The starting design is an 85-residue helical minibinder that rests its third and fourth helices against strands and adjoining loops of its target, a DUF2147 domain-containing protein from Rhodobacterales.

Target sequence: MNKLFVGAVALMIAGPAFANEPYGIWRTITDDTGAHLLVDIHPCQNAEEKLCSTVTEVVNSDNPAAQELIGRAIFWDMEIVEENRWENGTVYDVLTDTNYDARVTLGKTAIRVEGCVSGFCDGQNWKRPE

Starting binder sequence: DIEYVERYLEENRDTLSDSEIAVVEAAIPLLELIEEKGAPSDFEDDAMKLFKFFIRARIIRGGGSSSEFNKKIIKAFLDIAEELQ

In silico complex, binder last:
Amino acid sequence: MNKLFVGAVALMIAGPAFANEPYGIWRTITDDTGAHLLVDIHPCQNAEEKLCSTVTEVVNSDNPAAQELIGRAIFWDMEIVEENRWENGTVYDVLTDTNYDARVTLGKTAIRVEGCVSGFCDGQNWKRPE
Amino acid sequence: DIEYVERYLEENRDTLSDSEIAVVEAAIPLLELIEEKGAPSDFEDDAMKLFKFFIRARIIRGGGSSSEFNKKIIKAFLDIAEELQ
């Protein structure tokens, strides 16, 4: 009777498109040279309840200085303060070679990684690779 | 490190917009006030980190930081100055 009802049963509801956990590989914003990082978000080695991150790959760059980022922490010692929100850790900004108080927020399609100074926060949205 | 900010102004004057110049000109008197008051180093550290946010915004955007972002940075400088007094 209703032909539209068959298509709505929806193969799509349980798709892997939702990034509902922080762990694993994320990609940073592509810079003006076309390069970006892959960063692994993982439990901190010395405090498994805390969130850490480590650069695992530099994509689309021949720059030796960029390759030296592999193995470096981007944010670390993050504490969960509410569902999908981490604070009280540190984030390193490669562009200005500066550490900031960190704020990390897990959304449906991205994880927002921010540095904070005196309550002012700014940062980037990282996405799952492909 | 007021000398860093003053040098940044001199080296970038030709490429800074009016609103970006306003950021630099707000940072300088705050750093002077911090030194004059002999404030804890956290005040200077915060002021310099905010200035680095401004620098970062200029790099990421490729054509300079936006007037709205610059106003937020200036407000953050003023909030530090208010806390200091």

Helix 3 supplies most of the interface, covering target L95, Y100, V117 and F120 and forming salt bridges with target D93 and D122. Helix 4 gathers around target F120. All structures, and all gains or losses in binding, are computed rather than measured. Each round applies one or more substitutions to the baseline, meaning the best design so far.

Round 1 makes D1S at the binder's N-terminus, where the aspartate has no lasting contact with the target. Predicted binding after the substitution is essentially unchanged, and the starting design remains the baseline. The serine also stays clear of the target, which probably explains why losing the charge matters little.

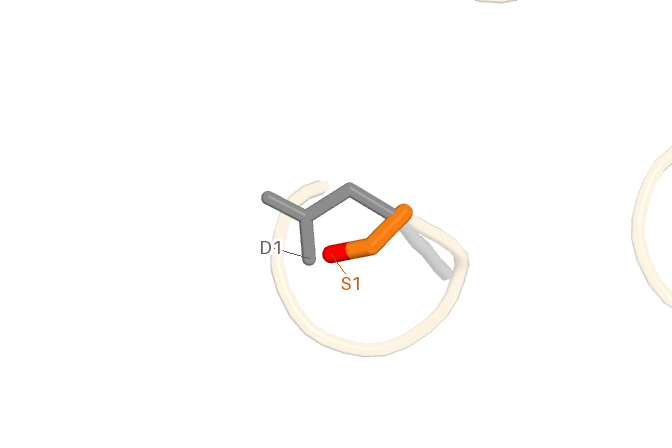
Binder substitution D1S, with the old side chain gray and the new one orange; target residues, blue in close-ups, are too distant to appear here. Each close-up shows one of several predicted models, with close polar atoms joined by dashes; a bond that most other predictions lack is treated as absent in the text.

Round 2 makes F53V in helix 3, where the phenylalanine lies against target Y100, G115, V117 and F120. Relative to the baseline, computed binding holds about level, and the substitution is not kept. Valine reaches only Y100 and F120, while binder K52 gains target T98 and binder L50 loses target V117. The aromatic ring appears to be dispensable.

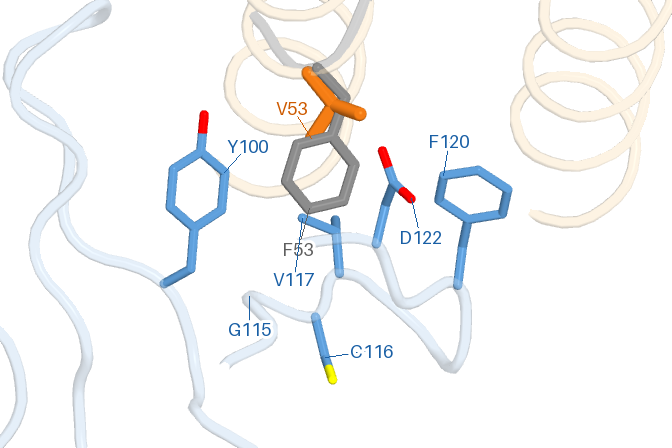
Binder substitution F53V beside target Y100, G115, V117 and F120.

Round 3 tests K52H, replacing a helix 3 lysine that rests on target T96. In this variant, the binder's modelled hold on the target is about the same, so lysine stays. Histidine preserves the T96 contact and adds a hydrogen bond to target T98, suggesting that another polar side chain can serve beside these threonines.

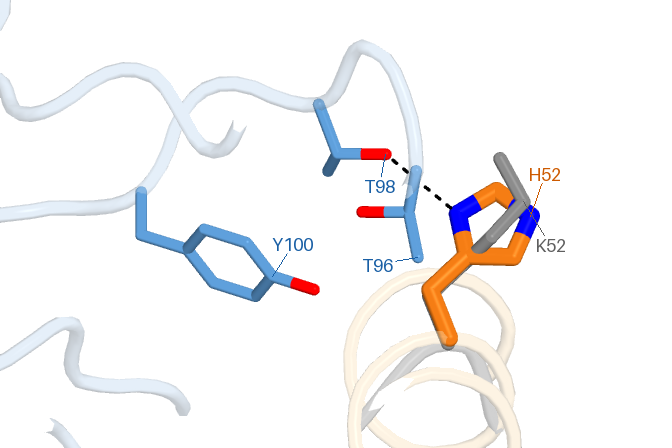
Binder substitution K52H beside target T96, T98 and Y100.

Round 4 introduces R61K in a binder loop, at an arginine with no stable target contact. The variant is expected to roughly equal the baseline in binding and is not adopted. Lysine finds no partner on the target either, and it retains the positive charge, so the interface probably changes little.

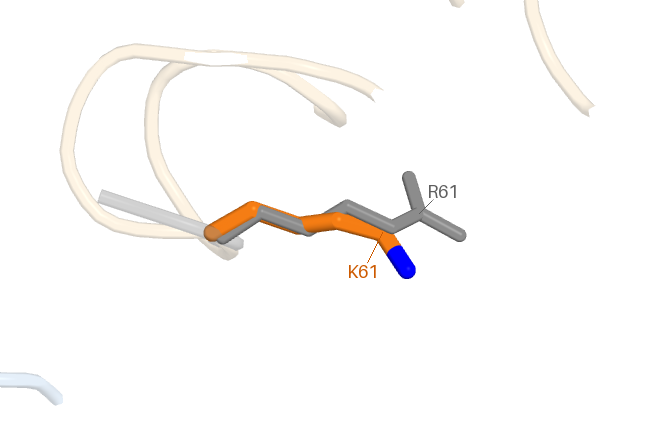
Binder substitution R61K, with no target residue near enough to draw.

Round 5 makes F53I, again replacing the ring that covers target Y100, G115, V117 and F120. The variant is predicted to be the stronger binder and becomes the baseline. Isoleucine touches Y100 and F120. Binder K52 gains target T98 and binder A76 gains F120, while binder I59 and K72 ease away from target L95 and F120, respectively. A branched side chain slightly larger than valine may fit the aromatic pair better, although valine reaches the same residues and the contacts do not settle the difference.

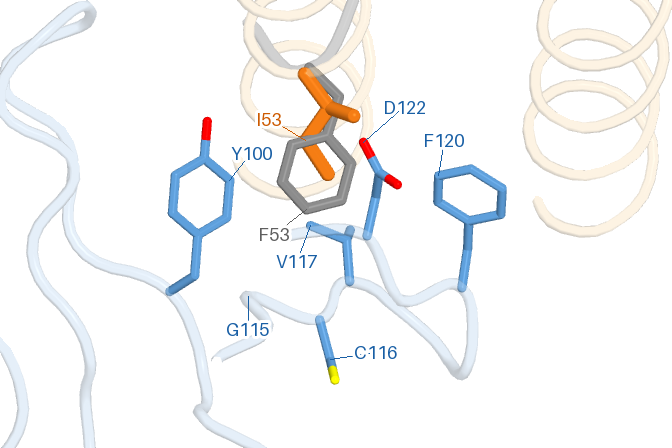
Binder substitution F53I beside target Y100, G115, V117 and F120.

Round 6 tests K72R in helix 4, where the lysine now only grazes target F120. The variant roughly matches the baseline in predicted binding and is set aside. Arginine lies more fully against the F120 ring, but that contact alone seems to add little.

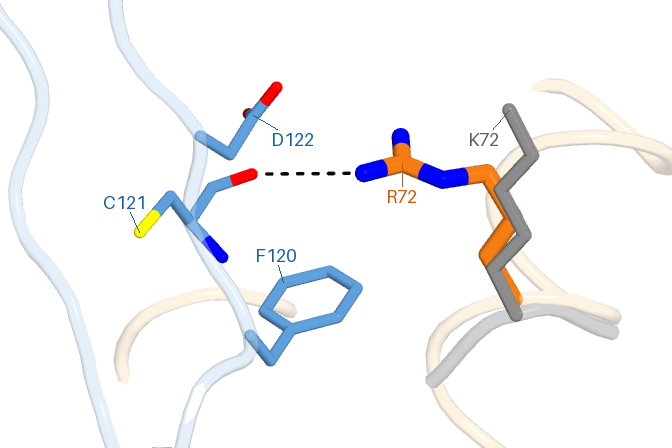
Binder substitution K72R beside target F120, C121 and D122.

Round 7 makes D46V in helix 3, where the aspartate touches target V117 and hydrogen-bonds to target S118. Predicted binding after the substitution is reduced, so aspartate stays. Valine keeps the V117 contact but cannot bond to the serine, a likely cause of the decline. Binder K49 also loses a backbone hydrogen bond to target Y100, and binder A76 leaves target F120. New packing of binder I53 on V117 and binder K72 on F120 apparently does not compensate.

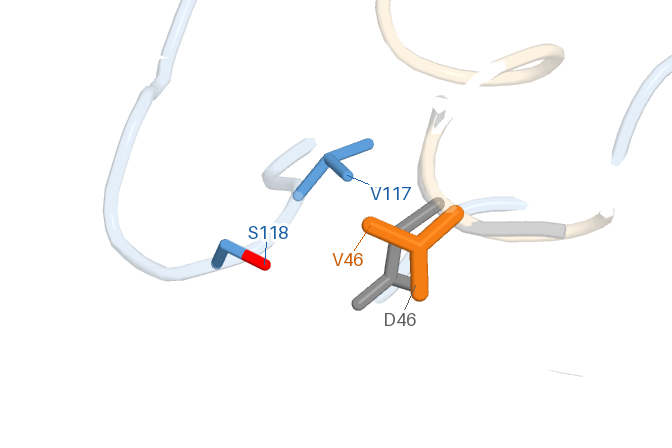
Binder substitution D46V beside target V117 and S118.

Round 8 combines K49L, R56Q and I80H. In helix 3, K49 lies along target T98 and Y100 and makes backbone hydrogen bonds with target N99 and Y100, while R56 forms a salt bridge with target D93. In helix 4, I80 brushes target S118. Relative to the baseline, computed binding deteriorates sharply, and the set is dropped. No reliable bound arrangement emerges. Removing positive, hydrogen-bonding side chains from a partly acidic site is a plausible cause, but the individual effects cannot be separated.

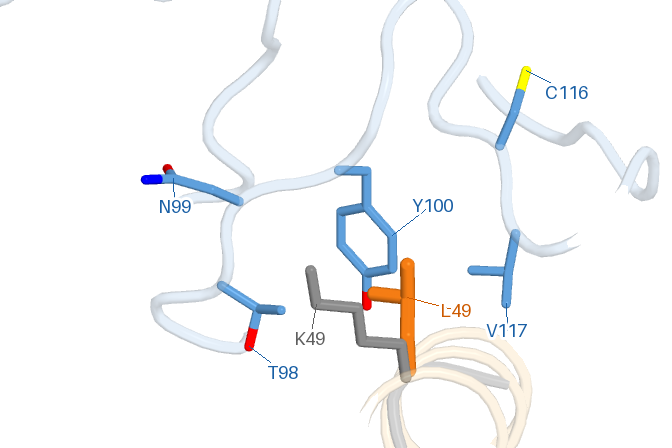
Binder substitution K49L, overlaid on the baseline pose, beside target T98, N99 and Y100.

Round 9 makes K52W, R56A and I60L in helix 3. The lysine touches target T96 and hydrogen-bonds to target T98, the arginine pairs with target D93, and the isoleucine rests on target L95. In this variant, the binder's modelled hold is much weaker, and the baseline stands. Tryptophan retains only T96, alanine merely skims D93, L95 and T96, and leucine still covers L95. Binder K49 loses its backbone bond to target Y100. The missing polar interactions probably matter, though no substitution is isolated.

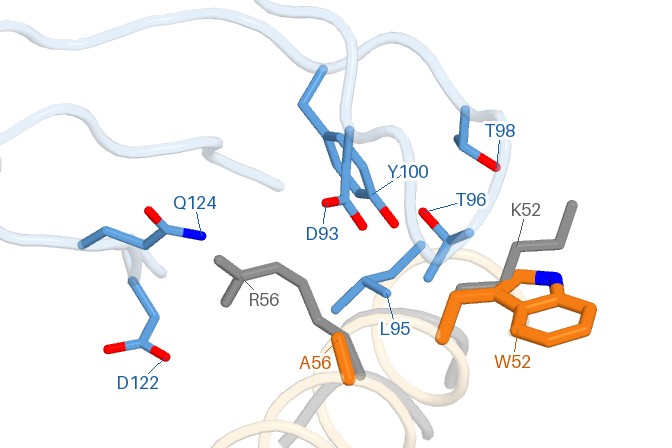
Binder substitutions R56A and K52W beside target D93, L95, T96 and T98.

Round 10 brings together D46N, F69E and A76S. Binder D46 engages target V117 and S118, while in helix 4, F69 lies against target F120 and D122, and A76 against F120. The variant is expected to fall short of the baseline in binding and is discarded. Asparagine keeps V117 without the S118 bond, glutamate brings negative charge close to D122, and serine scarcely reaches F120. Any of these could contribute. Binder I59 and K72 regain their earlier packing, but binder K49 again loses its backbone bond to target Y100.

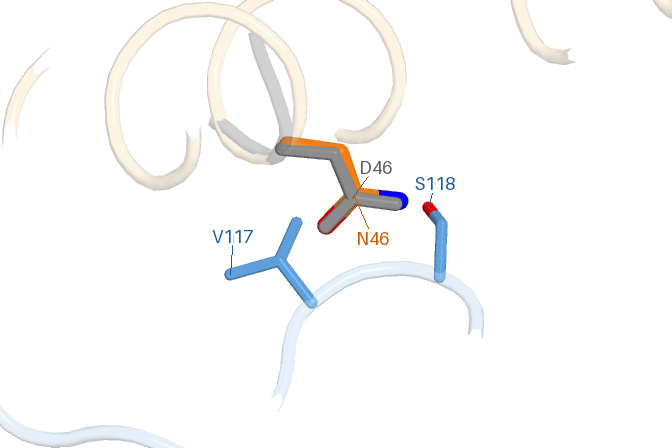
Binder substitution D46N beside target V117 and S118.

Round 11 tests K49R, L50Q, I60V and F69I. On the target, the lysine engages T98 through Y100, the leucine V117 and F120, the isoleucine L95, and the phenylalanine F120 and D122. The variant is predicted to be by far the weaker binder and is not kept. It cannot be placed on the target with confidence. Poorer hydrophobic cover of F120 or disturbed backbone bonding could be responsible, but there are no dependable contacts to check.

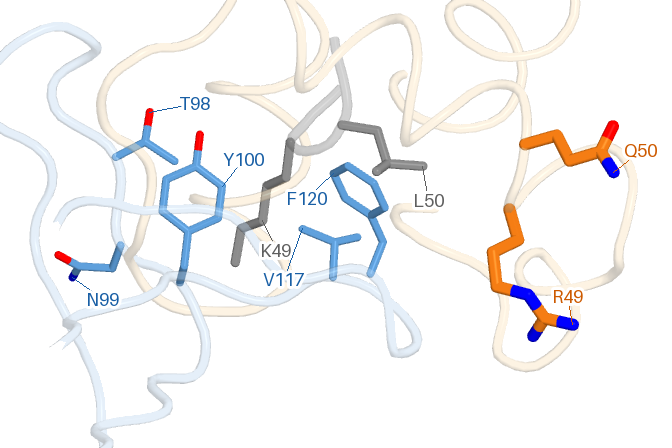
Binder substitutions K49R and L50Q, overlaid on the baseline pose, beside target N99, Y100, V117 and F120.

Round 12 makes I53Y, R56Y and I59M in helix 3. Binder I53 meets target Y100 and F120, binder R56 pairs with target D93, and binder I59 lightly touches target L95. The set greatly underperforms the baseline in predicted binding and is dropped. Its position on the target is uncertain. The tyrosines may crowd the interface, and neither can replace the salt bridge, but their separate roles are unknown.

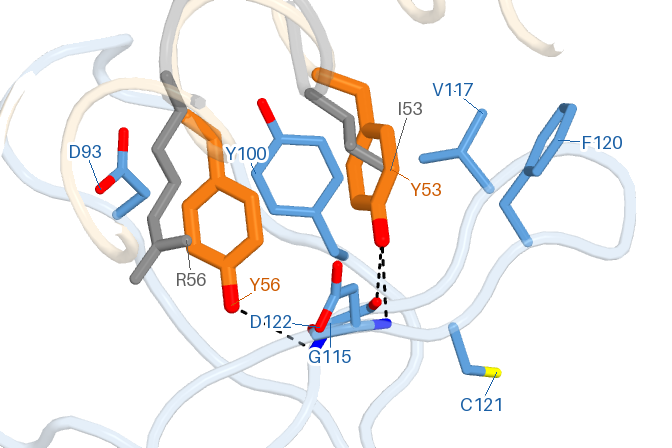
Binder substitutions R56Y and I53Y beside target D93, Y100, F120 and D122.

Round 13 combines D1S, A57R, I60E and K72R. Binder D1 and the helix 3 residue A57 have no persistent target contact, I60 rests on target L95, and K72 grazes target F120. Predicted binding after these substitutions is improved, and all four enter the baseline.

Binder R57 forms a salt bridge with target D122, and E60 trades L95 for contact with target I29 and Q124, hydrogen-bonding to the latter. Binder R72 lies on F120 and bonds to the backbone of target C121, binder I59 returns to L95, and S1 remains free. Because D1S and K72R are each neutral alone, the new polar interactions at positions 57 and 60 are the likelier source of the gain, although the substitutions may cooperate.

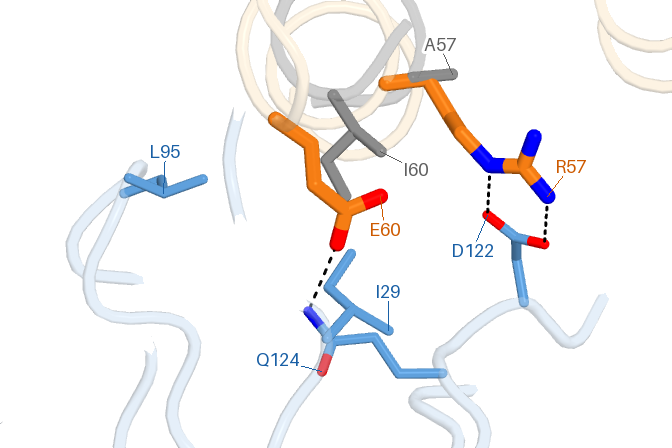
Binder substitutions I60E and A57R beside target I29, L95, D122 and Q124.

Round 14 introduces K52L, where the lysine lies across target T96 and T98. Relative to the baseline, computed binding deteriorates severely, so lysine is retained. The variant has no well-defined bound pose. Since histidine is tolerated on the starting design, these threonines seem to favor a neighbor with a polar side chain, which leucine lacks.

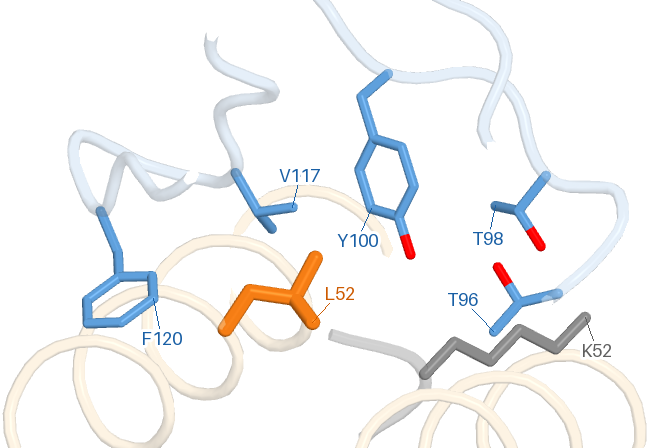
Binder substitution K52L, overlaid on the baseline pose, beside target T96, T98 and Y100.

Round 15 makes Y4F and T15S in helix 1 and L31F in helix 2, all at positions without sustained target contact. In this variant, the binder's modelled hold on the target is stronger, and it becomes the baseline. The new residues also stay off the interface, but binder R72 gains a salt bridge with target D122. An adjustment in helix packing is possible, though direct contacts do not explain the gain or show which substitution matters.

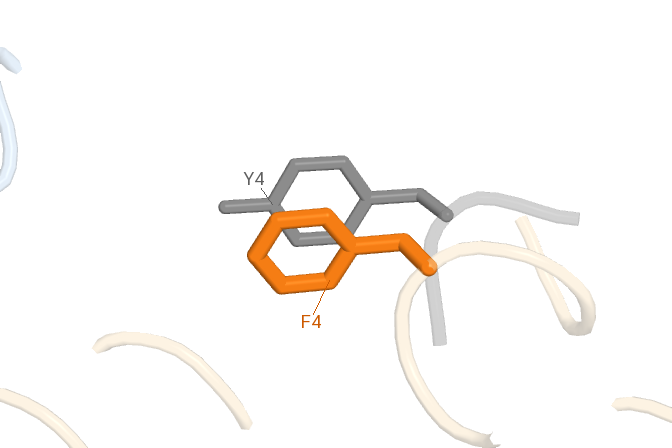
Binder substitution Y4F, with no target residue near enough to draw.

Round 16 tests R57H, R61I, I73M and A76M. Binder R57 pairs with target D122, the loop residue R61 now touches target I29, and I73 and A76 in helix 4 sit against target F120. The variant is expected to fall far short of the baseline in binding and is not adopted. No trustworthy pose results. Loss of the salt bridge and crowding of F120 by the methionines are both possible reasons.

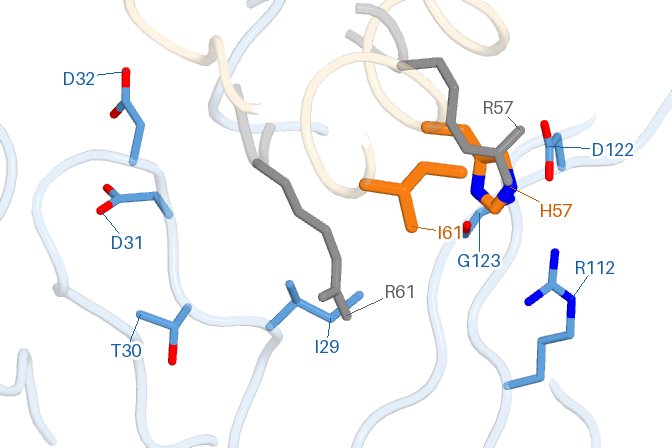
Binder substitutions R57H and R61I beside target I29, D31, D32 and D122.

Round 17 makes K49V, E60R and F69L. The lysine bonds to the target backbone at N99 and engages T98 and Y100, the glutamate meets target I29 and Q124, and the phenylalanine covers target F120 and D122. The variant is predicted to be much the weaker binder, and the baseline stands. Its placement is unresolved. Valine cannot make lysine's side-chain hydrogen bonds, but the charge reversal and the lost ring could matter as much.

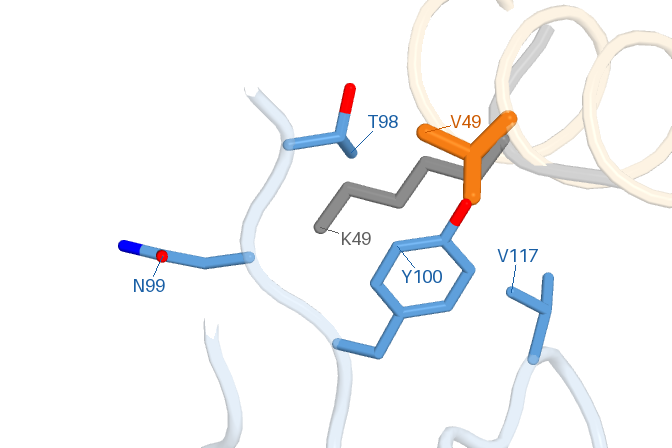
Binder substitution K49V beside target T98, N99, Y100 and V117.

Round 18 introduces L50F in helix 3, where the leucine rests against target F120. The variant heavily underperforms the baseline in predicted binding and is discarded. Phenylalanine touches target V117 as well as F120, yet binder K49 loses its hydrogen bonds to target N99 and Y100, and binder E60 loses its bond to target Q124. The larger ring probably shifts the helix away from these polar partners.

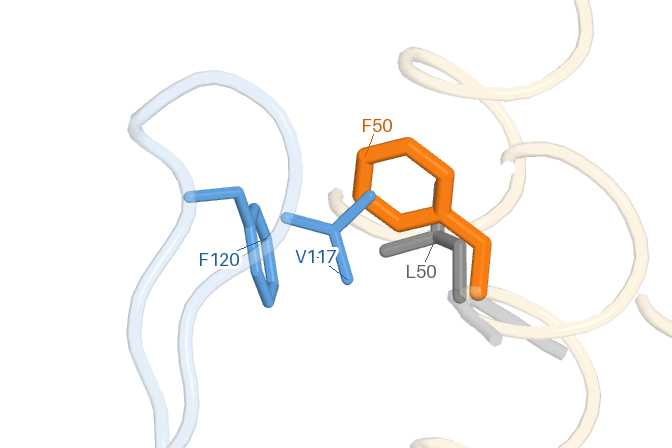
Binder substitution L50F beside target V117 and F120.

The best design overall is the round 15 variant, carrying D1S, Y4F, T15S, L31F, F53I, A57R, I60E and K72R. It is predicted to bind far better than the starting design, and its interface is modelled with confidence.

Final binder sequence: SIEFVERYLEENRDSLSDSEIAVVEAAIPLFELIEEKGAPSDFEDDAMKLFKIFIRRRIERGGGSSSEFNKRIIKAFLDIAEELQ

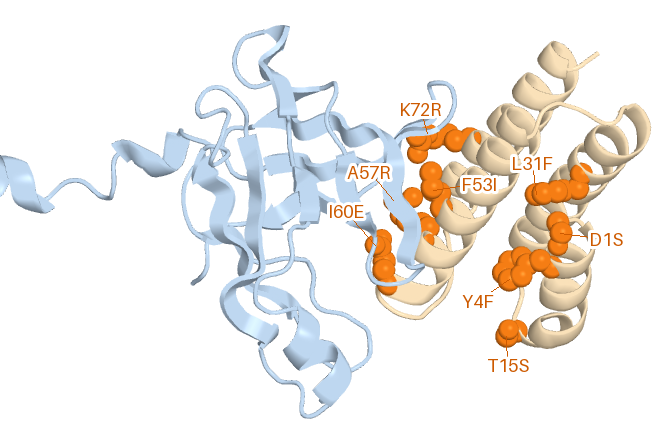
The final complex, with the target pale blue, the binder pale orange and side chains that differ from the start shown as orange spheres.

Against this target, the predictions favor a closely fitted hydrophobic center surrounded by polar interactions. Binder L50, I53, F69, I73 and A76 enclose target F120, with I53 also meeting target Y100. Medium-sized aliphatic side chains do best among those tried at positions 50 and 53. Support for the helix 4 residues is less direct, because they change only in combinations.

Around this center, the predictions favor aspartate at binder position 46 for target S118, lysine at 49 for the target backbone near N99, and a polar residue at 52 for target T96 and T98. They also favor arginines at 56, 57 and 72 toward the acidic patch of target D93 and D122, and glutamate at 60 for target Q124. The preferences at 49, 56, 57, 60 and 72 rest on grouped substitutions. The clearest changes to avoid are an aromatic ring at 50 and nonpolar side chains at 46 or 52. Removing K49 or R56, or placing an acid at 69 beside target D122, also appears unfavorable, with less certainty about each individual effect.